# Fitting a helical minibinder to Abitram

The site on Abitram, a protein from Thripinae, posed a problem of mixed chemistry. Aromatic and aliphatic side chains lay beside lysines, arginines and acids, so a binder had to cover a greasy surface without stranding the nearby charges. The starting design was a helical minibinder of 66 residues. All structures and binding outcomes here were predictions, and none was checked by experiment.

Target: MQSIVVDPIGLDVPIQEVYPSFSERYFQPKYSINVDSKAGEDHCVLVHSNRICVVTLARNHPVISLCKTISKVNFQVTDKTNRRENVVQGKRKHGAQTLNPMSVLCVVECEDGSKYTVRSCVYGKLIEINENLVENPQLLLEKPDSDGYIAIVLPNLSTNEKFKTNLLSKEEYVKELEKLTIIEKN

Starting binder: SDYYYEELDKKLDELVIEEAKKKGLIDEESIEEISVYFDVMKFKLFASGKSEKEVYEYLKKIVENQ

Here is the predicted structure of the unmutated complex.
């Protein structure tokens, strides 16, 4: 039984009777919007202790919001770079692939022929990708902020601060979504 | 709220120090590496449905069973 927690619009009472999602209890969700200058393909970065970031899709991303059928999560991002071949050794994560916010982590390929690029959103080193998405890509849609995460990244805090890698808080993200709703209705 | 995160994180920070001492890796960089490893395991355990208690007990056993 898959369970997706959906925040009801306009009602605040049922939330107290539903267990909060993993991200709401233990990790602070942050959001990246206008990824690739495309509205709606939003990413979510779960931040804990400023020591790790977990990259996944935001619930409004078309893959999730339109309930797409995913045929493949492709970690071969270029002819020469496969995020599955990442090597992490020792204290300085020697050999780990280096990421900037625009670095491609994977391409989500759907049965309807659509493809969605997923990006790092942060400066850092790749700790791992979620190997479970290779064999079971639907986890990304079913449990994006838990078993279906895309990658774990060790962020470079000073570089992210220096270049103002701006991720939105949940509150800021909700405000941005409200702006889009108003624009669409006008 | 933040209160529950702080208590678990305090307990895990204690385990990180204990693990560092057992391995003789007490420099600041090594302690940070152990902390990152525990953060990754914490996320994966929570993602699989483990409770705060189960996460702590699992990591505690790793430190104890070295």
């Amino acid at each position: 039984m898959q369970s997706i927690v959906v925040d009801p619009i306009g009602l605040d009472v049922p939330i107290q009777e539903v267990y909060p999602s993993f991200s709401e209890r233990y990790f602070q969700p942050k959001y990246s919007i206008n990824v690739d200058s495309k509205a709606g393909e939003d990413h979510c970065v779960l931040v804990h202790s400023n020591r790790i970031c977990v990259v996944t899709l935001a619930r409004n991303h078309p893959v999730i919001s339109l309930c797409k059928t995913i045929s493949k999560v492709n970690f071969q991002v270029t002819d020469k770079t496969n995020r599955r071949e990442n090597v992490v050794q020792g204290k300085r994560k020697h050999g780990a692939q280096t990421l900037n916010p625009m670095s491609v982590l994977c391409v989500v390929e759907c049965e309807d022929g659509s493809k969605y690029t997923v990006r790092s959103c942060v400066y850092g080193k790749l700790i791992e990708i979620n190997e479970n998405l290779v064999e079971n890509p639907q986890l990304l849609l079913e449990k994006p902020d838990s078993d279906g995460y895309i990658a774990i990244v060790l962020p470079n805090l000073s570089t992210n601060e220096k270049f103002k890698t701006n991720l939105l808080s949940k509150e800021e993200y909700v405000k941005e979504l409200e702006k889009l709703t108003i624009i669409e209705k006008n | 709220s933040d209160y529950y995160y702080e208590e678990l994180d305090k307990k895990l920070d204690e385990l990180v120090i204990e693990e560092a001492k057992k391995k003789g890796l007490i420099d600041e960089e090594s302690i940070e590496e152990i902390s990152v490893y525990f953060d990754v395991m914490k996320f994966k355990l929570f993602a699989s449905g483990k409770s705060e208690k189960e996460v702590y007990e699992y990591l505690k056993k790793i430190v104890e069973n070295q």

Each mutant was made from the current lead, initially the starting design, and compared with it. Every change was in the binder.

## The second helix and its flanks

The first mutant combined Y5W, S35E and D39Q. Y5 had rested on target R25 and Y26, and S35 on target R51, while D39 had paired with R51, hydrogen-bonded to S49 and touched H48 and I52. Predicted binding was essentially unchanged, and the lead stayed. W5 also reached target Y19 and P20, E35 formed a salt bridge with R51, and Q39 hydrogen-bonded to H48. The new bridge may have offset the lost one.

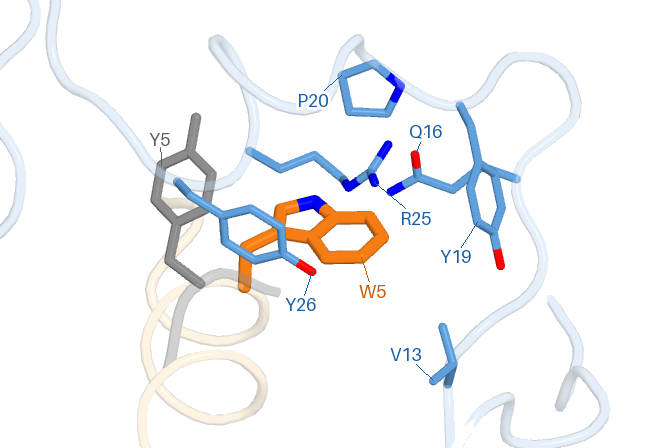
Y5W near target Y19, P20, R25 and Y26, with the old side chain gray, the new one orange and target residues blue. Throughout, dashed lines are the polar contacts of just the one model drawn; the description keeps to bonds found in a majority of the models.

F43Q replaced a ring that sat among target F22, F27, V54 and Y149. Computed binding went down sharply, and no reliable pose emerged. A polar amide was probably a poor substitute for phenylalanine in this hydrophobic pocket.

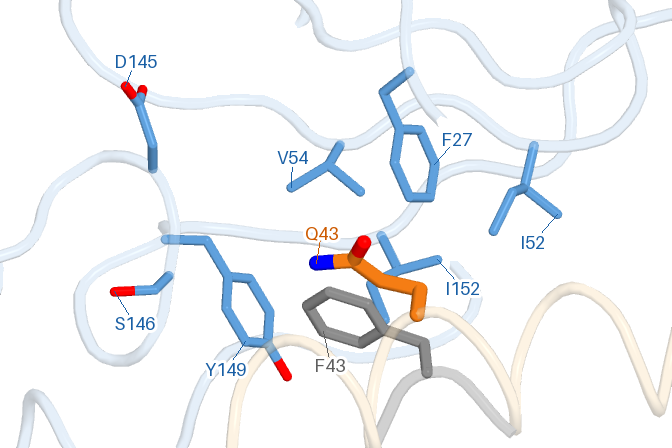
F43Q with target F27, I52, V54, Y149 and I152.

K42H, F43T and S48H came together. K42 had hydrogen-bonded to target H48, F43 had occupied its pocket, and S48 had grazed target D147. The mutant was far inferior by the score and could not be placed with confidence. Loss of the ring was a plausible cause, although the other changes could have contributed.

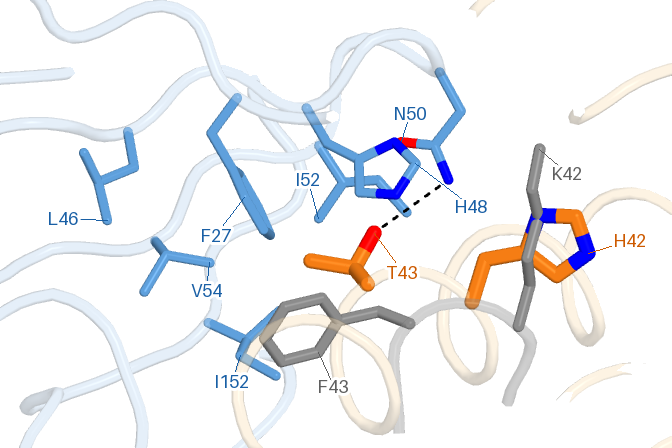
F43T and K42H with target F27, H48, I52 and V54.

V36Y enlarged a side chain that lay against target L154. Predicted binding was reduced. The tyrosine met target K93 and I127 instead, and binder V40 lost its own contact with I127. The ring seemed too large for valine's place and may have displaced its neighbor.

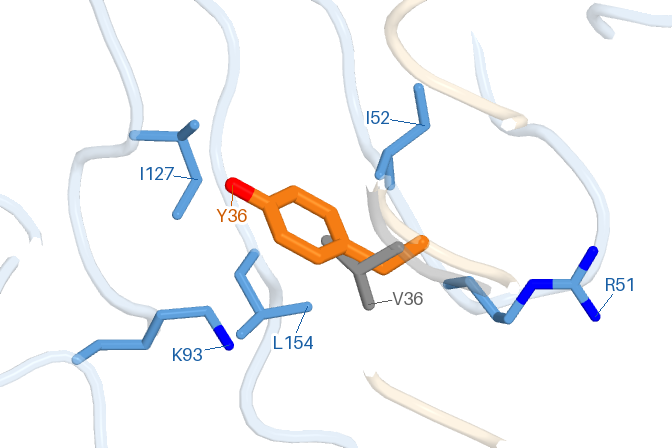
V36Y with target K93, I127 and L154.

The next mutant carried D27S, D39E and K44I. D27 had only brushed target K91, whereas D39 and K44 had formed salt bridges with target R51 and E128, respectively. Computed binding fell steeply. The binder shifted, S27 had no lasting partner, E39 hydrogen-bonded to target H48 without bridging to R51, and I44 scarcely reached the target. Losing both ion pairs may have mattered, but no change was isolated.

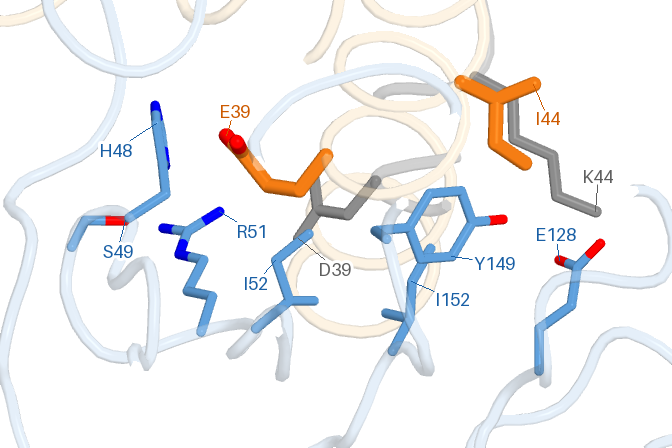
D39E and K44I with target H48, R51, I52 and E128.

D39N alone removed the charge that paired with target R51, while keeping the side chain's size. Predicted binding stayed about level. N39 made only glancing contact with target H48, R51 and I52, while binder K42 picked up target Y26 and K44 picked up I152. The salt bridge appeared dispensable, perhaps because water competes well for exposed charges.

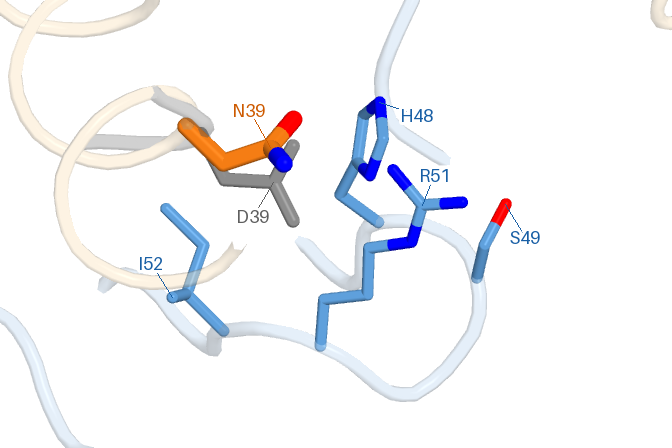
D39N with target H48, S49, R51 and I52.

D39F, K44N and A47G altered the partners of target R51, E128 and S146, respectively. This mutant was much inferior by the score, with no dependable pose. Both salt bridges were again removed, and glycine tends to loosen a helix, but these effects could not be separated.

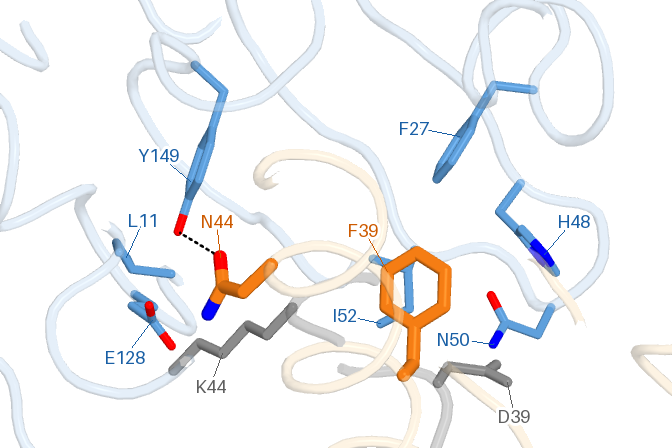
D39F and K44N with target H48, I52, E128 and Y149.

## The hydrophobic patch and the charged rim

Y5W returned alongside V40L and F43V. Y5 had lain on target R25 and Y26, V40 on I52, I127 and I152, and F43 in the pocket beside F22. Predicted binding was greatly reduced, and the pose was uncertain. Since W5 had been tolerated earlier, the other changes were likelier causes: valine could have underfilled the pocket, and leucine could have crowded position 40.

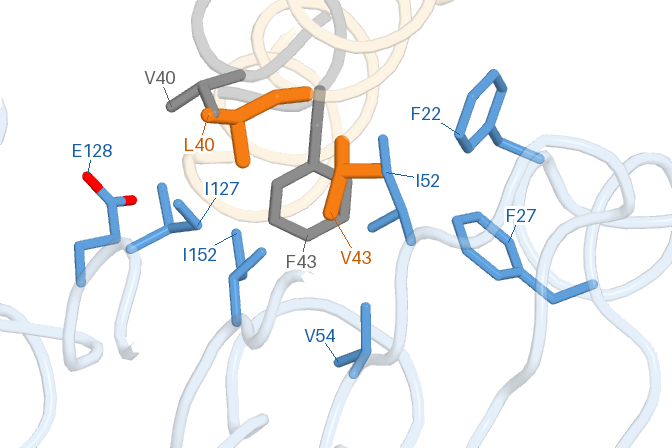
F43V and V40L with target F22, F27, I52, I127 and I152.

F46L exchanged a ring lying on target F22 and Y26 for a smaller hydrophobic group. Computed binding went up, and this mutant became the current lead. L46 kept both partners, while binder V36, K42 and K44 gained contacts with target R51, Y26 and I152, respectively. Leucine may have let the helix settle more comfortably against the target's rings.

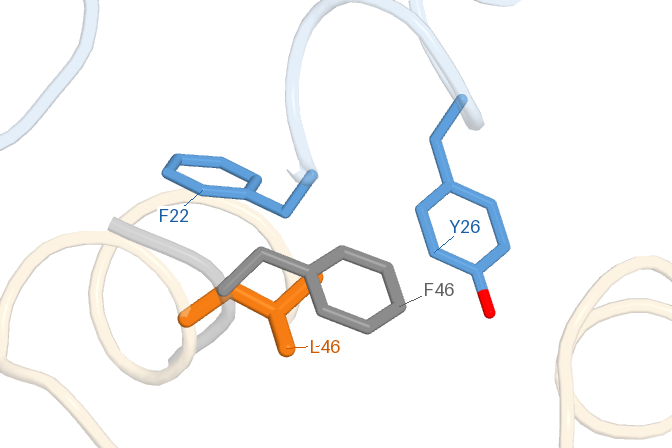
F46L with target F22 and Y26.

E33D, Y37D and E52D were added to the L46 design. E33 had touched target K91 and R92, Y37 had had no regular partner, and E52 had paired with target R25 and hydrogen-bonded to Y26. The mutant was superior by the score, and all three changes were carried forward. D33 stayed on K91 and hydrogen-bonded to the R92 backbone, D37 formed a salt bridge with target K93, and D52 kept the glutamate's contacts. Binder F43 lost touch with target S146. Short acids seemed to suit the basic rim, though none could be credited individually.

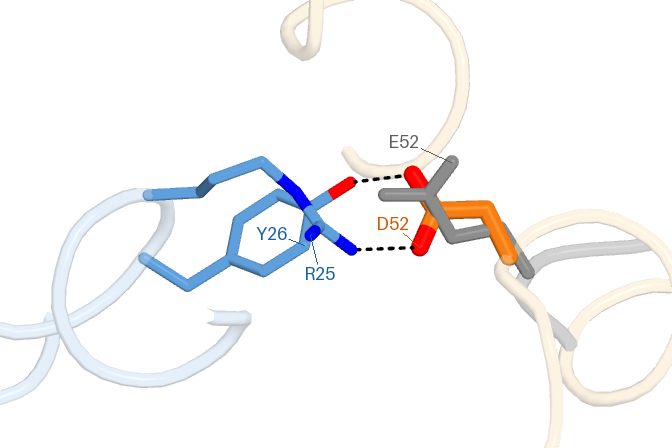
E52D with target R25 and Y26.

D27S, V36R and L46K followed. D27 had skimmed target K91, V36 had touched R51 and L154, and L46 had covered F22 and Y26. Predicted binding was reduced, so the lead was kept. In a shifted pose, S27 had no steady partner, K46 retained only F22, and R36 lay close to the like charge of target R51, which lost its bridge to binder D39. Repulsion and poorer hydrophobic cover were both plausible costs.

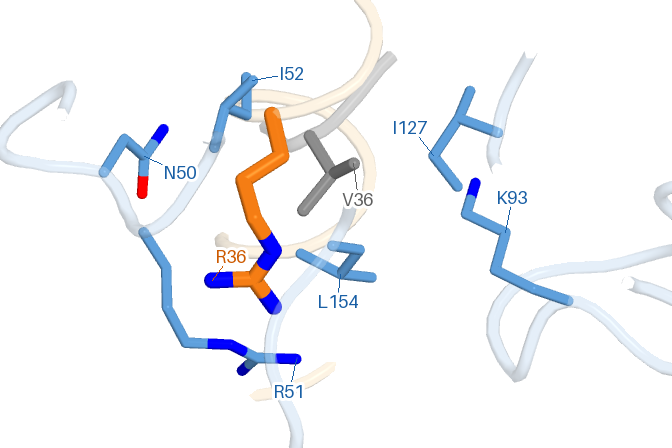
V36R with target N50, R51, I52 and L154.

## The first helix and the outer positions

Y5S removed a ring that lay on target Y19 and R25, at a position whose backbone hydrogen-bonded to Y26. Computed binding barely moved, and the lead remained. S5 touched only Y26. Together with the earlier tryptophan, this suggested that side-chain size mattered little here.

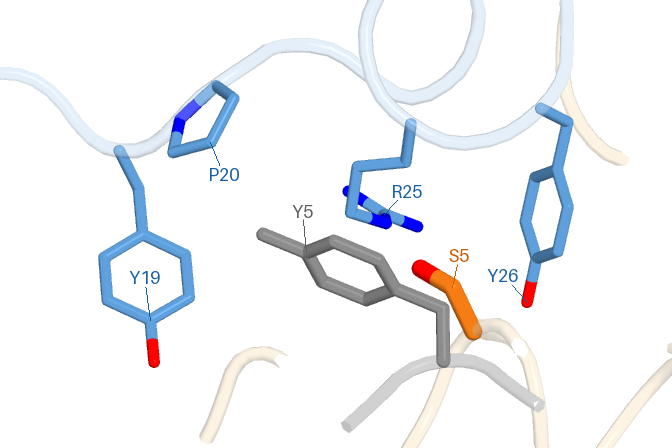
Y5S with target Y19, P20, R25 and Y26.

Y5S was then combined with D9E and D39Q. Besides the tyrosine's contacts, this affected D9, which touched target Y26, and D39, which engaged target H48, R51 and I52. Computed binding went down heavily. The binder moved, S5 hydrogen-bonded to target R25, and E9 and Q39 both hydrogen-bonded to H48, with the bridge to R51 gone. S5 and Q39 had each appeared in a tolerated mutant, so D9E or the combination may have been responsible. New hydrogen bonds did not ensure a better fit.

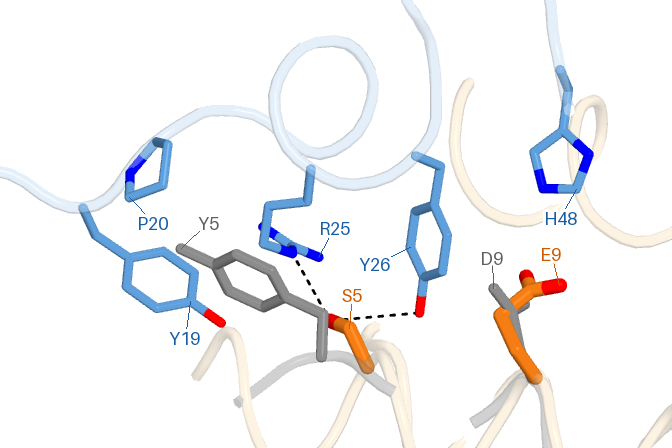
Y5S and D9E with target R25, Y26 and H48.

E32D shortened an acid with no persistent target contact. Predicted binding was about the same. D32 just reached target R51, and binder Y4 gained a contact with target Y19, apparently too little to matter.

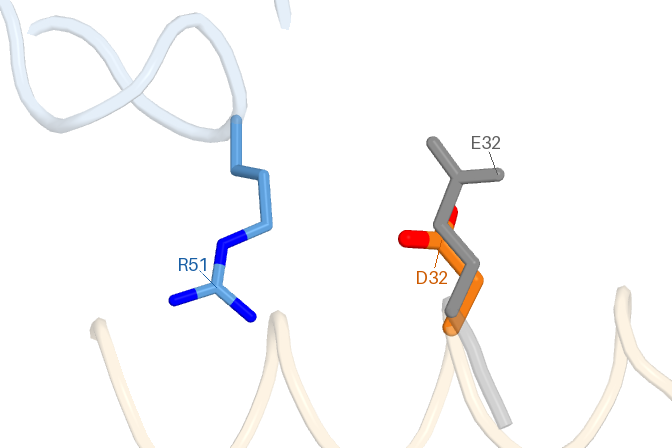
E32D with target R51.

S51T added a methyl group to a binder loop residue that had no regular partner. The mutant was roughly level by the score. Threonine also stayed clear of the target, which probably explained the indifference.

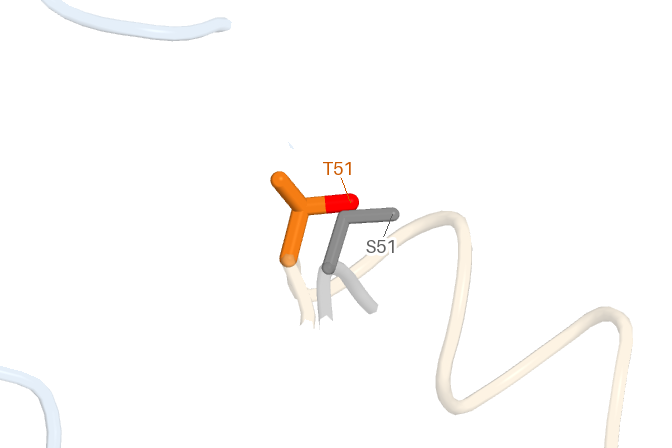
S51T, with no target residue near enough to draw.

## Around target Y26, H48 and the pocket

L8F, D39Y and S48D were tried together. L8 had rested on target Y26, D39 had engaged H48, R51 and I52, and the S48 backbone had hydrogen-bonded to target D147. Predicted binding was effectively unchanged, and none was kept. F8 added target I9, Y39 lay on H48 and R51, and D48 lost contact. Binder D13 took up a salt bridge with R51, while V40 lost target I52. Gains and losses may have balanced, and position 39 could evidently hold a ring in this setting.

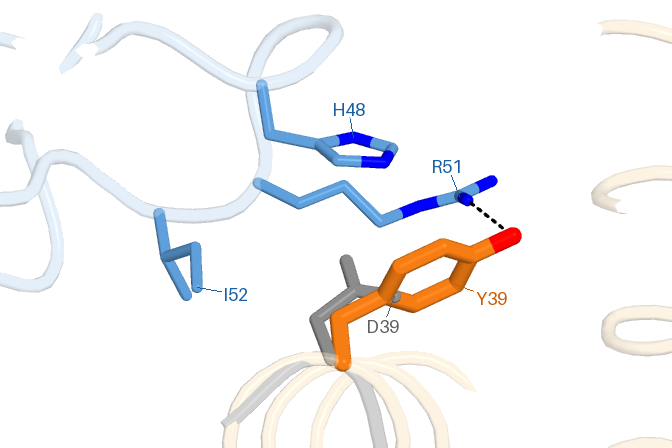
D39Y with target H48, R51 and I52.

K42N shortened a lysine that lay along target Y26 and hydrogen-bonded to H48. Computed binding went down. N42 held neither contact, suggesting that lysine's length let its carbon chain cover the ring while its amine reached the histidine.

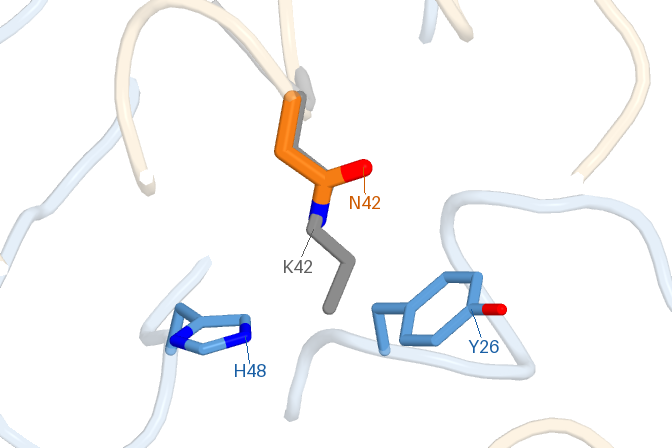
K42N with target Y26 and H48.

D27E, F43W and L46F made up another mutant. D27 had grazed target K91, F43 had filled the pocket of F22, F27, V54, Y149 and I152, and binder L46 had covered target F22 and Y26. It was far inferior by the score. E27 still barely met K91, and W43 additionally reached target L46 and S146, but the pose shifted. Binder F46 and K42 lost their contacts with target Y26, and D52 lost its hydrogen bond there. The larger rings may have pushed the helix out of place, and one of them undid an earlier gain.

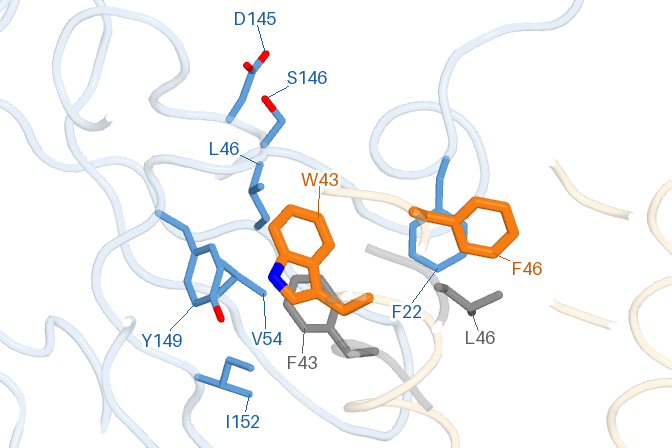
F43W and L46F with target F22, V54, Y149 and I152.

## What the site asks of a binder

The best design carried E33D, Y37D, F46L and E52D. Its predicted binding was greatly improved over the start, and its interface was modelled with confidence.

Final binder: SDYYYEELDKKLDELVIEEAKKKGLIDEESIEDISVDFDVMKFKLLASGKSDKEVYEYLKKIVENQ

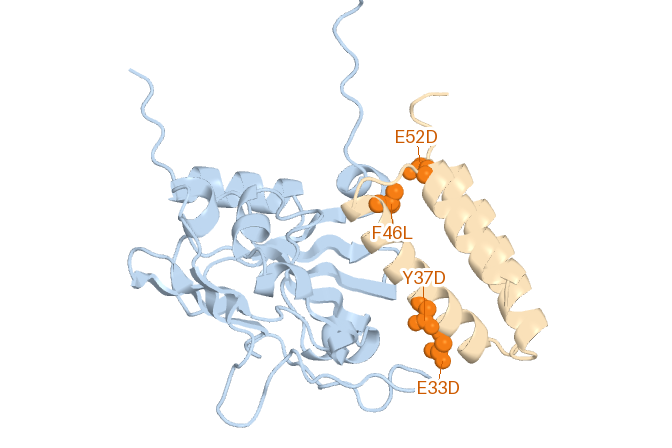
The whole final complex, with the target pale blue, the binder pale orange and the side chains that differ from the start as orange spheres.

The predictions favored a closely fitted hydrophobic center on the binder's second helix. Phenylalanine at 43 filled the main pocket, and every mutant that replaced it fared far worse, although only glutamine was tested alone. Leucine was preferred to phenylalanine at 46, against target F22 and Y26. Compact valines at 36 and 40 covered the aliphatic patch of target I52, I127, I152 and L154, though position 40 was never varied by itself.

Around that center, the predictions favored a long lysine at 42 for target Y26 and H48, and aspartates at 33, 37 and 52, as a set, facing the target's K91–K93 loop and R25. K44 paired with target E128 and seemed worth keeping, though it was only replaced in combinations. Binder positions 5, 32 and 51 tolerated substitution, as did 39 in some settings. The predictions argued against a polar or resized side chain in the pocket, extra bulk at 36, added positive charge beside target R51, and shortening the lysine at 42.